A proline on a surface helix, followed closely by a leucine, a pair of glycines and a methionine, marked the site examined on guanylate kinase from the Patescibacteria group.

Target sequence: MKGKFILVIGPSGSGKGTLINHIRPLFPALQYPKSSTTRSMRANEKHGEHYYFLSREEFQSRIESGDFLEWAEYGGHFYGTLASEVMPLLDGGMTALKELEVQGVRQLQKKIPKEELAVIFVNAGSWSEMEARIRARASISETELEKRKERYQDEMNFMSEADFVIENHSGEVDAAKKRFAEVVESLIAG

Starting sequence of the 66-residue minibinder: MNNFDKMTLKELRQYLKKILNYIKYAGKVAASPTASDGDRARLEEEIATFRDDYAAYAAEVRRREQ

Here is the predicted structure of the unmutated complex.
């Protein structure tokens, strides 16, 4: 009995969260493994609800022990996925889904058999389209915008390596939701 | 949240089986000599959540078979 780990990637602002929220009620048996982070817990957050909050020292100790399937640093904080969050799900034959960045996907590809992984890339279009979305949602410094552009370019270089690409250009969200649900359904079925 | 309306009886029965398998494998990880106290507590909480799901999904299967 084989489990499947669905990895959803794509540039920030590409609509990954919207697509995931759309399919969440459609597939009640789908599992959503949590991340661990060294970021401080916010007032509206609860440990273990969406993140496990670790000290920097504990996170580094777990890296050295080989406990993470993948980890990366963002904005001065570590984020990672513990093997114990994922492997019992897959060994039990369940399907899991997680939003990740390219660095995390590449690490998982080295540790989990290809037939147990599926990479879905959400393509939101050109950088100019993405920049417009970013600016519309929040004010942002030019330094931070340049960092996001570099990440966008790195992620777009990965698109040709994905198993599936979901087109989610401006005005296409309903078609993207439908296609995303179809891909996820096919991966659950086998 | 349990959304039984989205699952056939066959899918419900398959999911019940997968829950029992998860509990088995998560229990083995929690019992490992290398498991930290934090890992054990976290996995035991997840196992408890899946036991609750099992009870709810098993009750739904029984309801549909009546």

All structures were modelled, so every effect on binding reported here is a prediction and not a measurement. The binder met the target through its N-terminal loop and two helices. Its first helix lay along target residues P88 to M94, and its second faced a more polar patch formed by Y52, R62, S84 and E85. Each variant carried a replacement in the binder and was compared with the baseline, the best design up to that point.

Y15D, in the first helix, probably impaired binding severely. The tyrosine had rested against target A29 and hydrogen-bonded to Q31. With the shorter, charged aspartate, the binder adopted a different pose in which D15 bonded to target S139, suggesting that the tyrosine had helped to locate the helix.

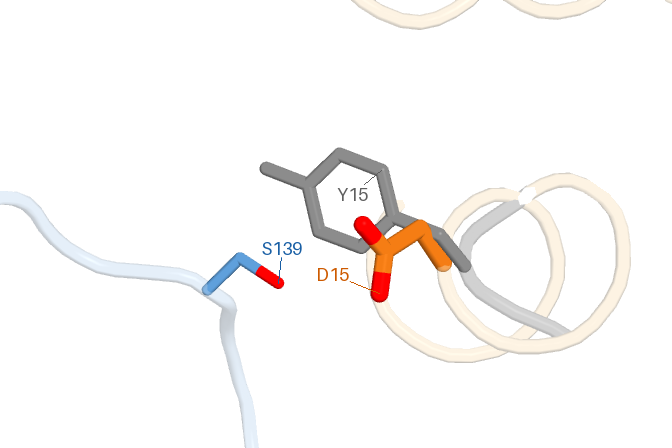
Y15D near target S139, with the old binder laid onto the new pose; the old side chain is gray, the new one orange and target residues blue. These views use one predicted model apiece and draw its polar contacts as dashes; only those that persist from model to model count as bonds in the text.

With R42A, in the second helix, the predicted affinity of the binder for the target fell sharply. The arginine had lain against target Y52, hydrogen-bonded to S84 and formed a salt bridge with E85. Alanine could supply none of this polar chemistry, and the binder could no longer be placed reliably. These interactions apparently outweighed any repulsion between the arginine and nearby target R62.

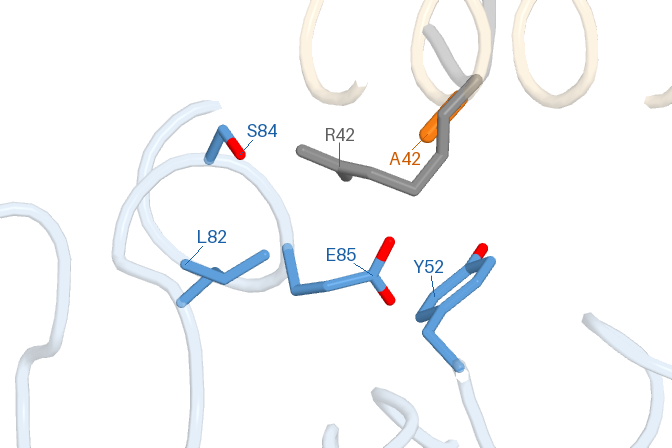
R42A laid onto the earlier pose, with target Y52, L82, S84 and E85.

What the K18F variant did to modelled binding, relative to the baseline, was reduce it greatly. This first-helix lysine had touched target G93 and M94 and donated a hydrogen bond to the G93 backbone. Phenylalanine is bulkier and has no side-chain donor, either of which could explain why no dependable complex emerged.

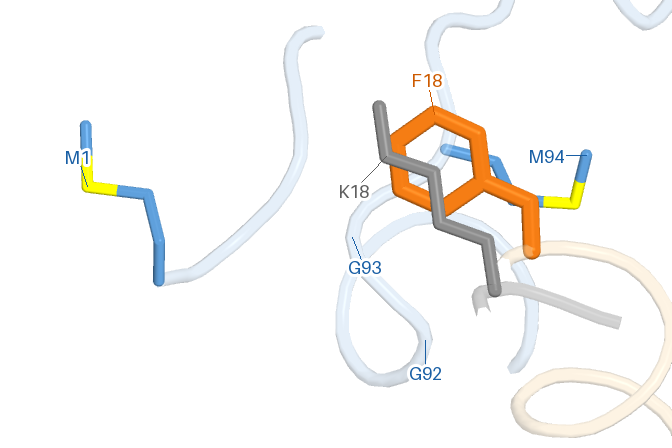
K18F with target M1, G92, G93 and M94.

The computed consequence of Y22E was much weaker binding. From the middle of the first helix, the tyrosine had covered target P88 and L89, whereas the variant had no well-defined position on the target. Burying a carboxylate against these nonpolar side chains was presumably costly.

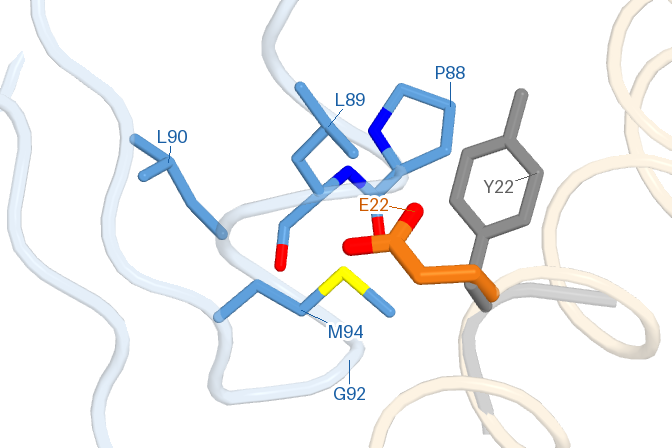
Y22E laid onto the earlier pose, with target P88, L89, L90, G92 and M94.

With R42K introduced, the expected affinity dropped steeply. Although the positive charge remained, the binder's placement became uncertain. Charge alone therefore seemed insufficient: the flat guanidinium group of arginine can lie against a ring such as target Y52 while bonding to S84 and E85, an arrangement that a single amine cannot easily reproduce.

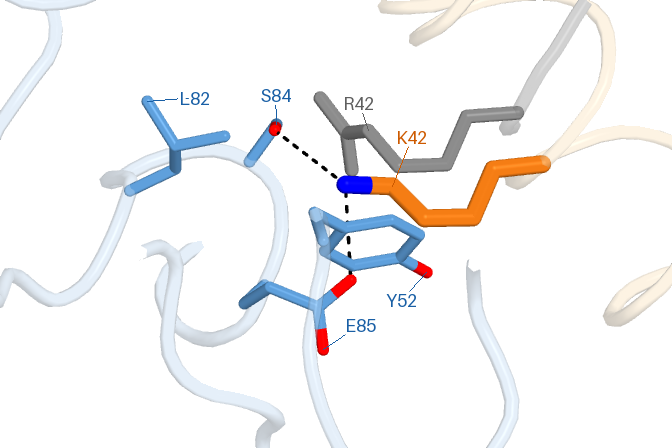
R42K with target Y52, L82, S84 and E85.

Y22L probably weakened binding by a wide margin. Leucine kept a hydrophobic side chain at the position facing target P88 and L89, yet gave no convincing pose. The patch appeared to need the reach or broad face of the tyrosine ring as well as its nonpolar character.

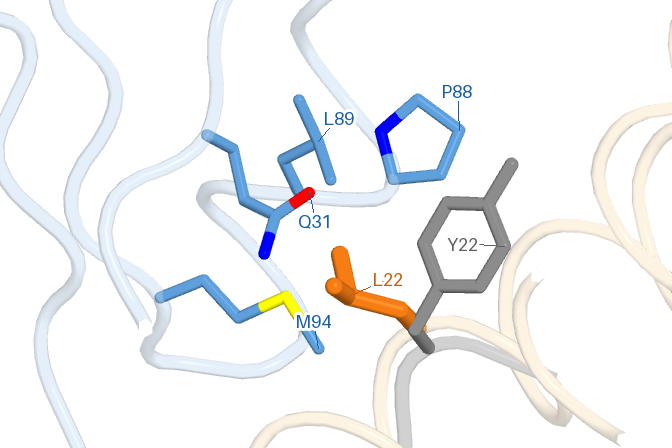
Y22L laid onto the earlier pose, with target Q31, P88, L89 and M94.

With K18Q, the predicted affinity rose, and this variant became the baseline. Like lysine, glutamine hydrogen-bonded to the backbone of target G93 and sat against G93 and M94, so a neutral donor evidently sufficed. Elsewhere, binder E46 no longer lay close to the similarly charged target E85. That relief may have contributed, since the unchanged local contacts did not explain the gain.

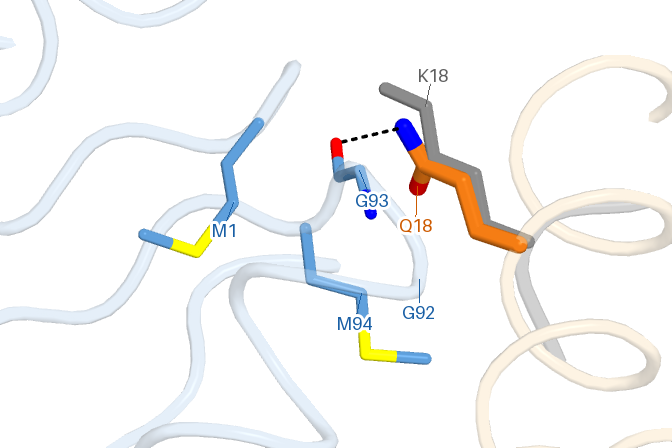
K18Q with target M1, G92, G93 and M94.

What Y25K did to computed binding, relative to the new baseline, was reduce it substantially. The first-helix tyrosine had spanned target P88, D91 and G92, while lysine reached only P88 and D91 and formed no salt bridge with the aspartate. The pose shifted, separating binder A26, L43 and F50 from target P88, S84 and L89, respectively. The ring may thus have helped to seat both helices.

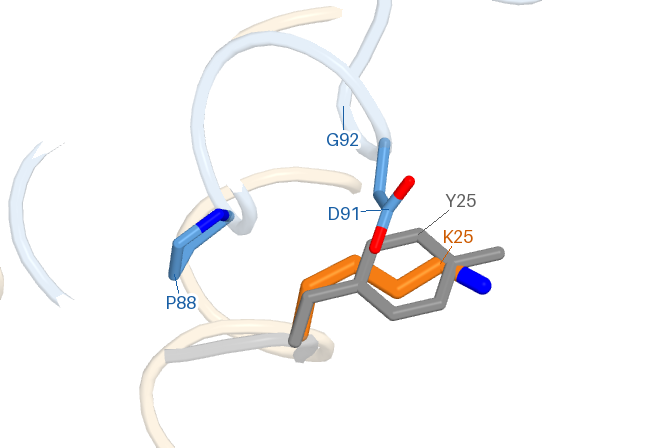
Y25K with target P88, D91 and G92.

The predicted consequence of M7I, in the N-terminal loop, was greatly weakened binding. Isoleucine still touched target P28, but binder K6 lost its contact with that proline. Binder D39 and R42 also moved away from the like charges of target D67 and R62, which should have been favorable. The contacts therefore explained the size of the loss poorly, although a branched side chain may have fitted less well than flexible methionine.

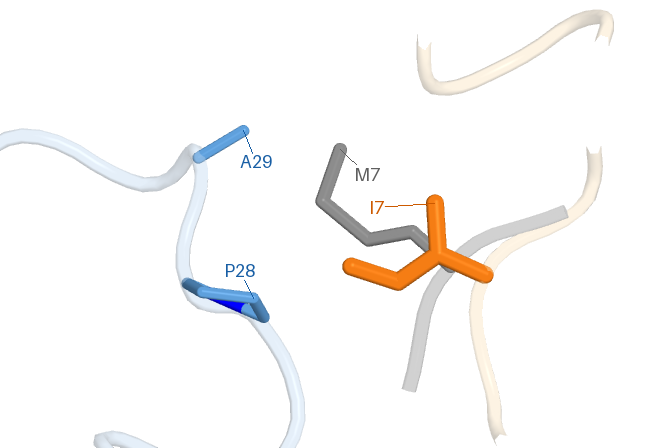
M7I with target P28 and A29.

With Q18H introduced, the modelled affinity fell markedly. Histidine retained the hydrogen bond to the target G93 backbone and the packing against G93 and M94, while binder L43 lost contact with target S84. The rigid ring may have altered how the helices sat, but this small change did not clearly account for so large an effect.

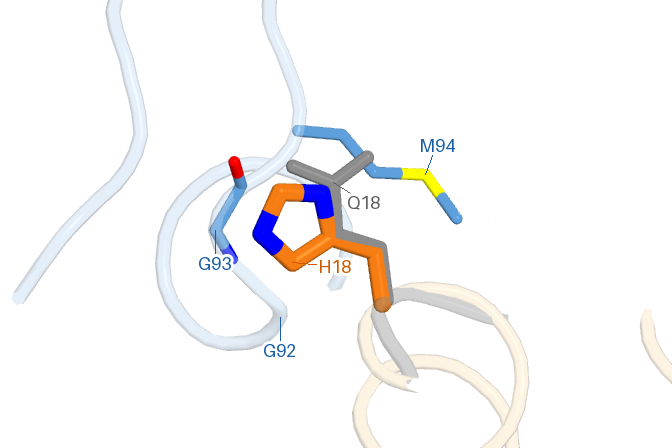
Q18H with target G92, G93 and M94.

L43N, in the second helix, probably impaired binding heavily. Leucine had leaned against target S84, whereas asparagine made no lasting contact and the binder settled in a different pose. A nonpolar side chain here may have supported the interface, the packing of the binder's own helices, or both.

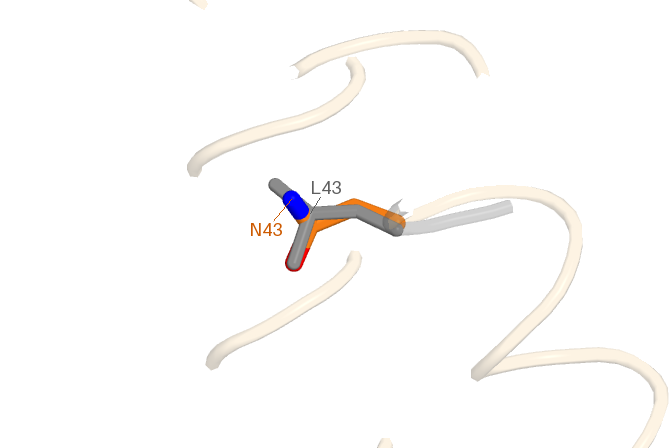
L43N, with the old binder laid onto the new pose and no target residue close enough to be drawn.

With V29I, in the first helix, the expected affinity stayed about where it was, and the replacement was not carried forward. Valine had only grazed target S84 and P88. The larger isoleucine made fuller contact with P88, and binder E46 gained a salt bridge to target K34, but these additions brought no clear net benefit.

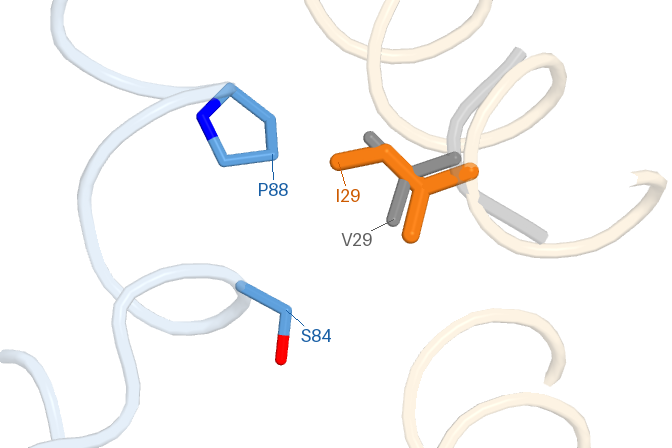
V29I with target S84 and P88.

What the Y22S variant did to predicted binding was diminish it drastically. In the baseline, the tyrosine contacted target M94 as well as P88 and L89. Small, polar serine would have left much of this hydrophobic surface uncovered, consistent with the lack of a reliable bound arrangement.

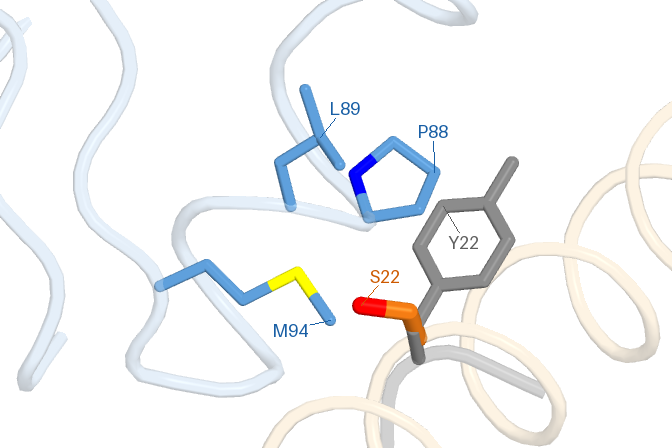
Y22S laid onto the earlier pose, with target P88, L89 and M94.

The modelled consequence of Y22I was far weaker binding. The tyrosine's contacts with target P88, L89 and M94 gave way to an uncertain placement. Since acidic, small polar and aliphatic replacements had all fared badly, loss of the large aromatic side chain was the simplest shared explanation.

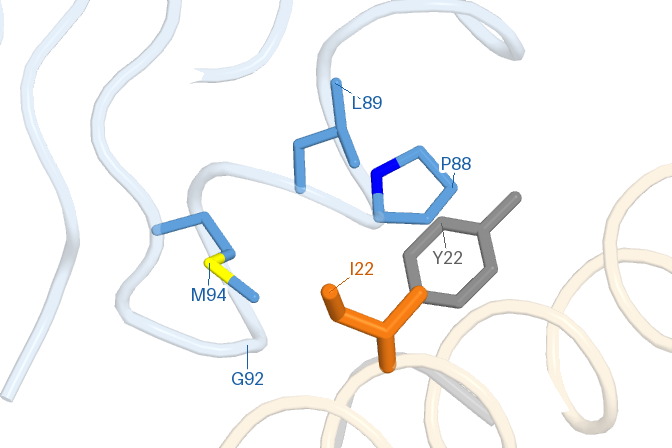
Y22I with target P88, L89, G92 and M94.

With E46H introduced in the second helix, the computed affinity rose, and the replacement was kept. Glutamate had made no persistent target contact in the baseline. Histidine hydrogen-bonded to target Y52 and E85 and rested against E85, while binder R42 gained packing against E85 and binder D39 moved clear of target D67. The gain plausibly came from giving an acidic target residue a hydrogen-bonding partner in place of another acid.

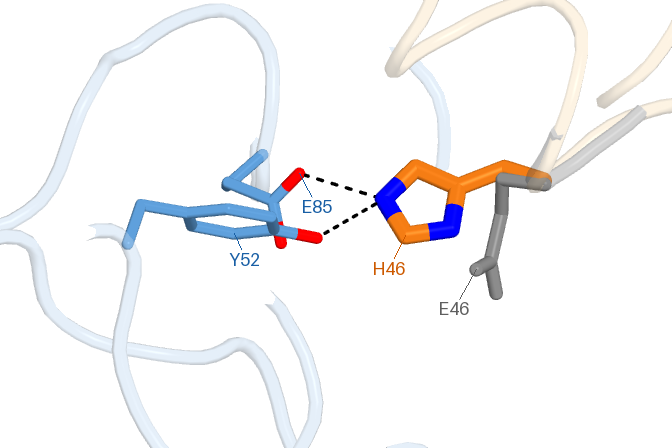
E46H with target Y52 and E85.

The best design overall was K18Q+E46H, which had a confidently modelled interface and was predicted to bind far better than the starting design.

Final sequence: MNNFDKMTLKELRQYLKQILNYIKYAGKVAASPTASDGDRARLEEHIATFRDDYAAYAAEVRRREQ

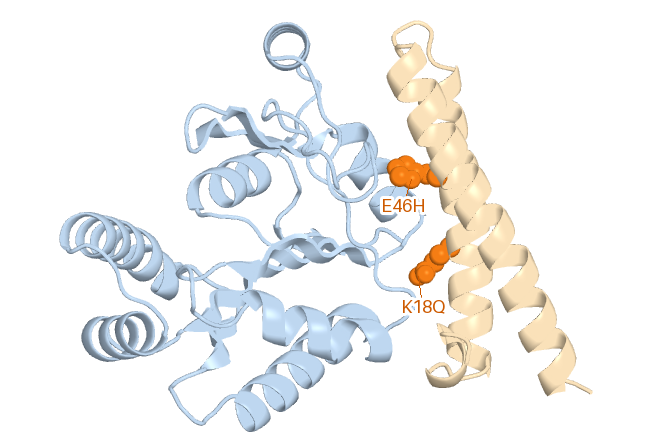
The whole final complex, with the target pale blue, the binder pale orange and the side chains introduced by K18Q+E46H as orange spheres.

Taken together, the predictions favored aromatic coverage of the target's P88 region, with binder Y22 over P88, L89 and M94 and binder Y25 over P88, D91 and G92. Binder Y15 against target A29 extended this surface, as did F50 against target Q31, L89 and M94, although F50 was never varied. At binder position 18, glutamine was the preferred partner for the target G93 backbone, ahead of lysine. At the polar patch, the models favored arginine at position 42 and histidine at 46, both engaging target Y52 and E85, with leucine at 43 beside S84. Methionine was preferred to isoleucine at position 7, next to target P28, while position 29 accepted valine or isoleucine. The predictions argued against removing the rings at binder positions 15, 22 and 25, placing a ring at 18, treating lysine as equivalent to arginine at 42, making 43 polar, or leaving an acid at 46 near target E85.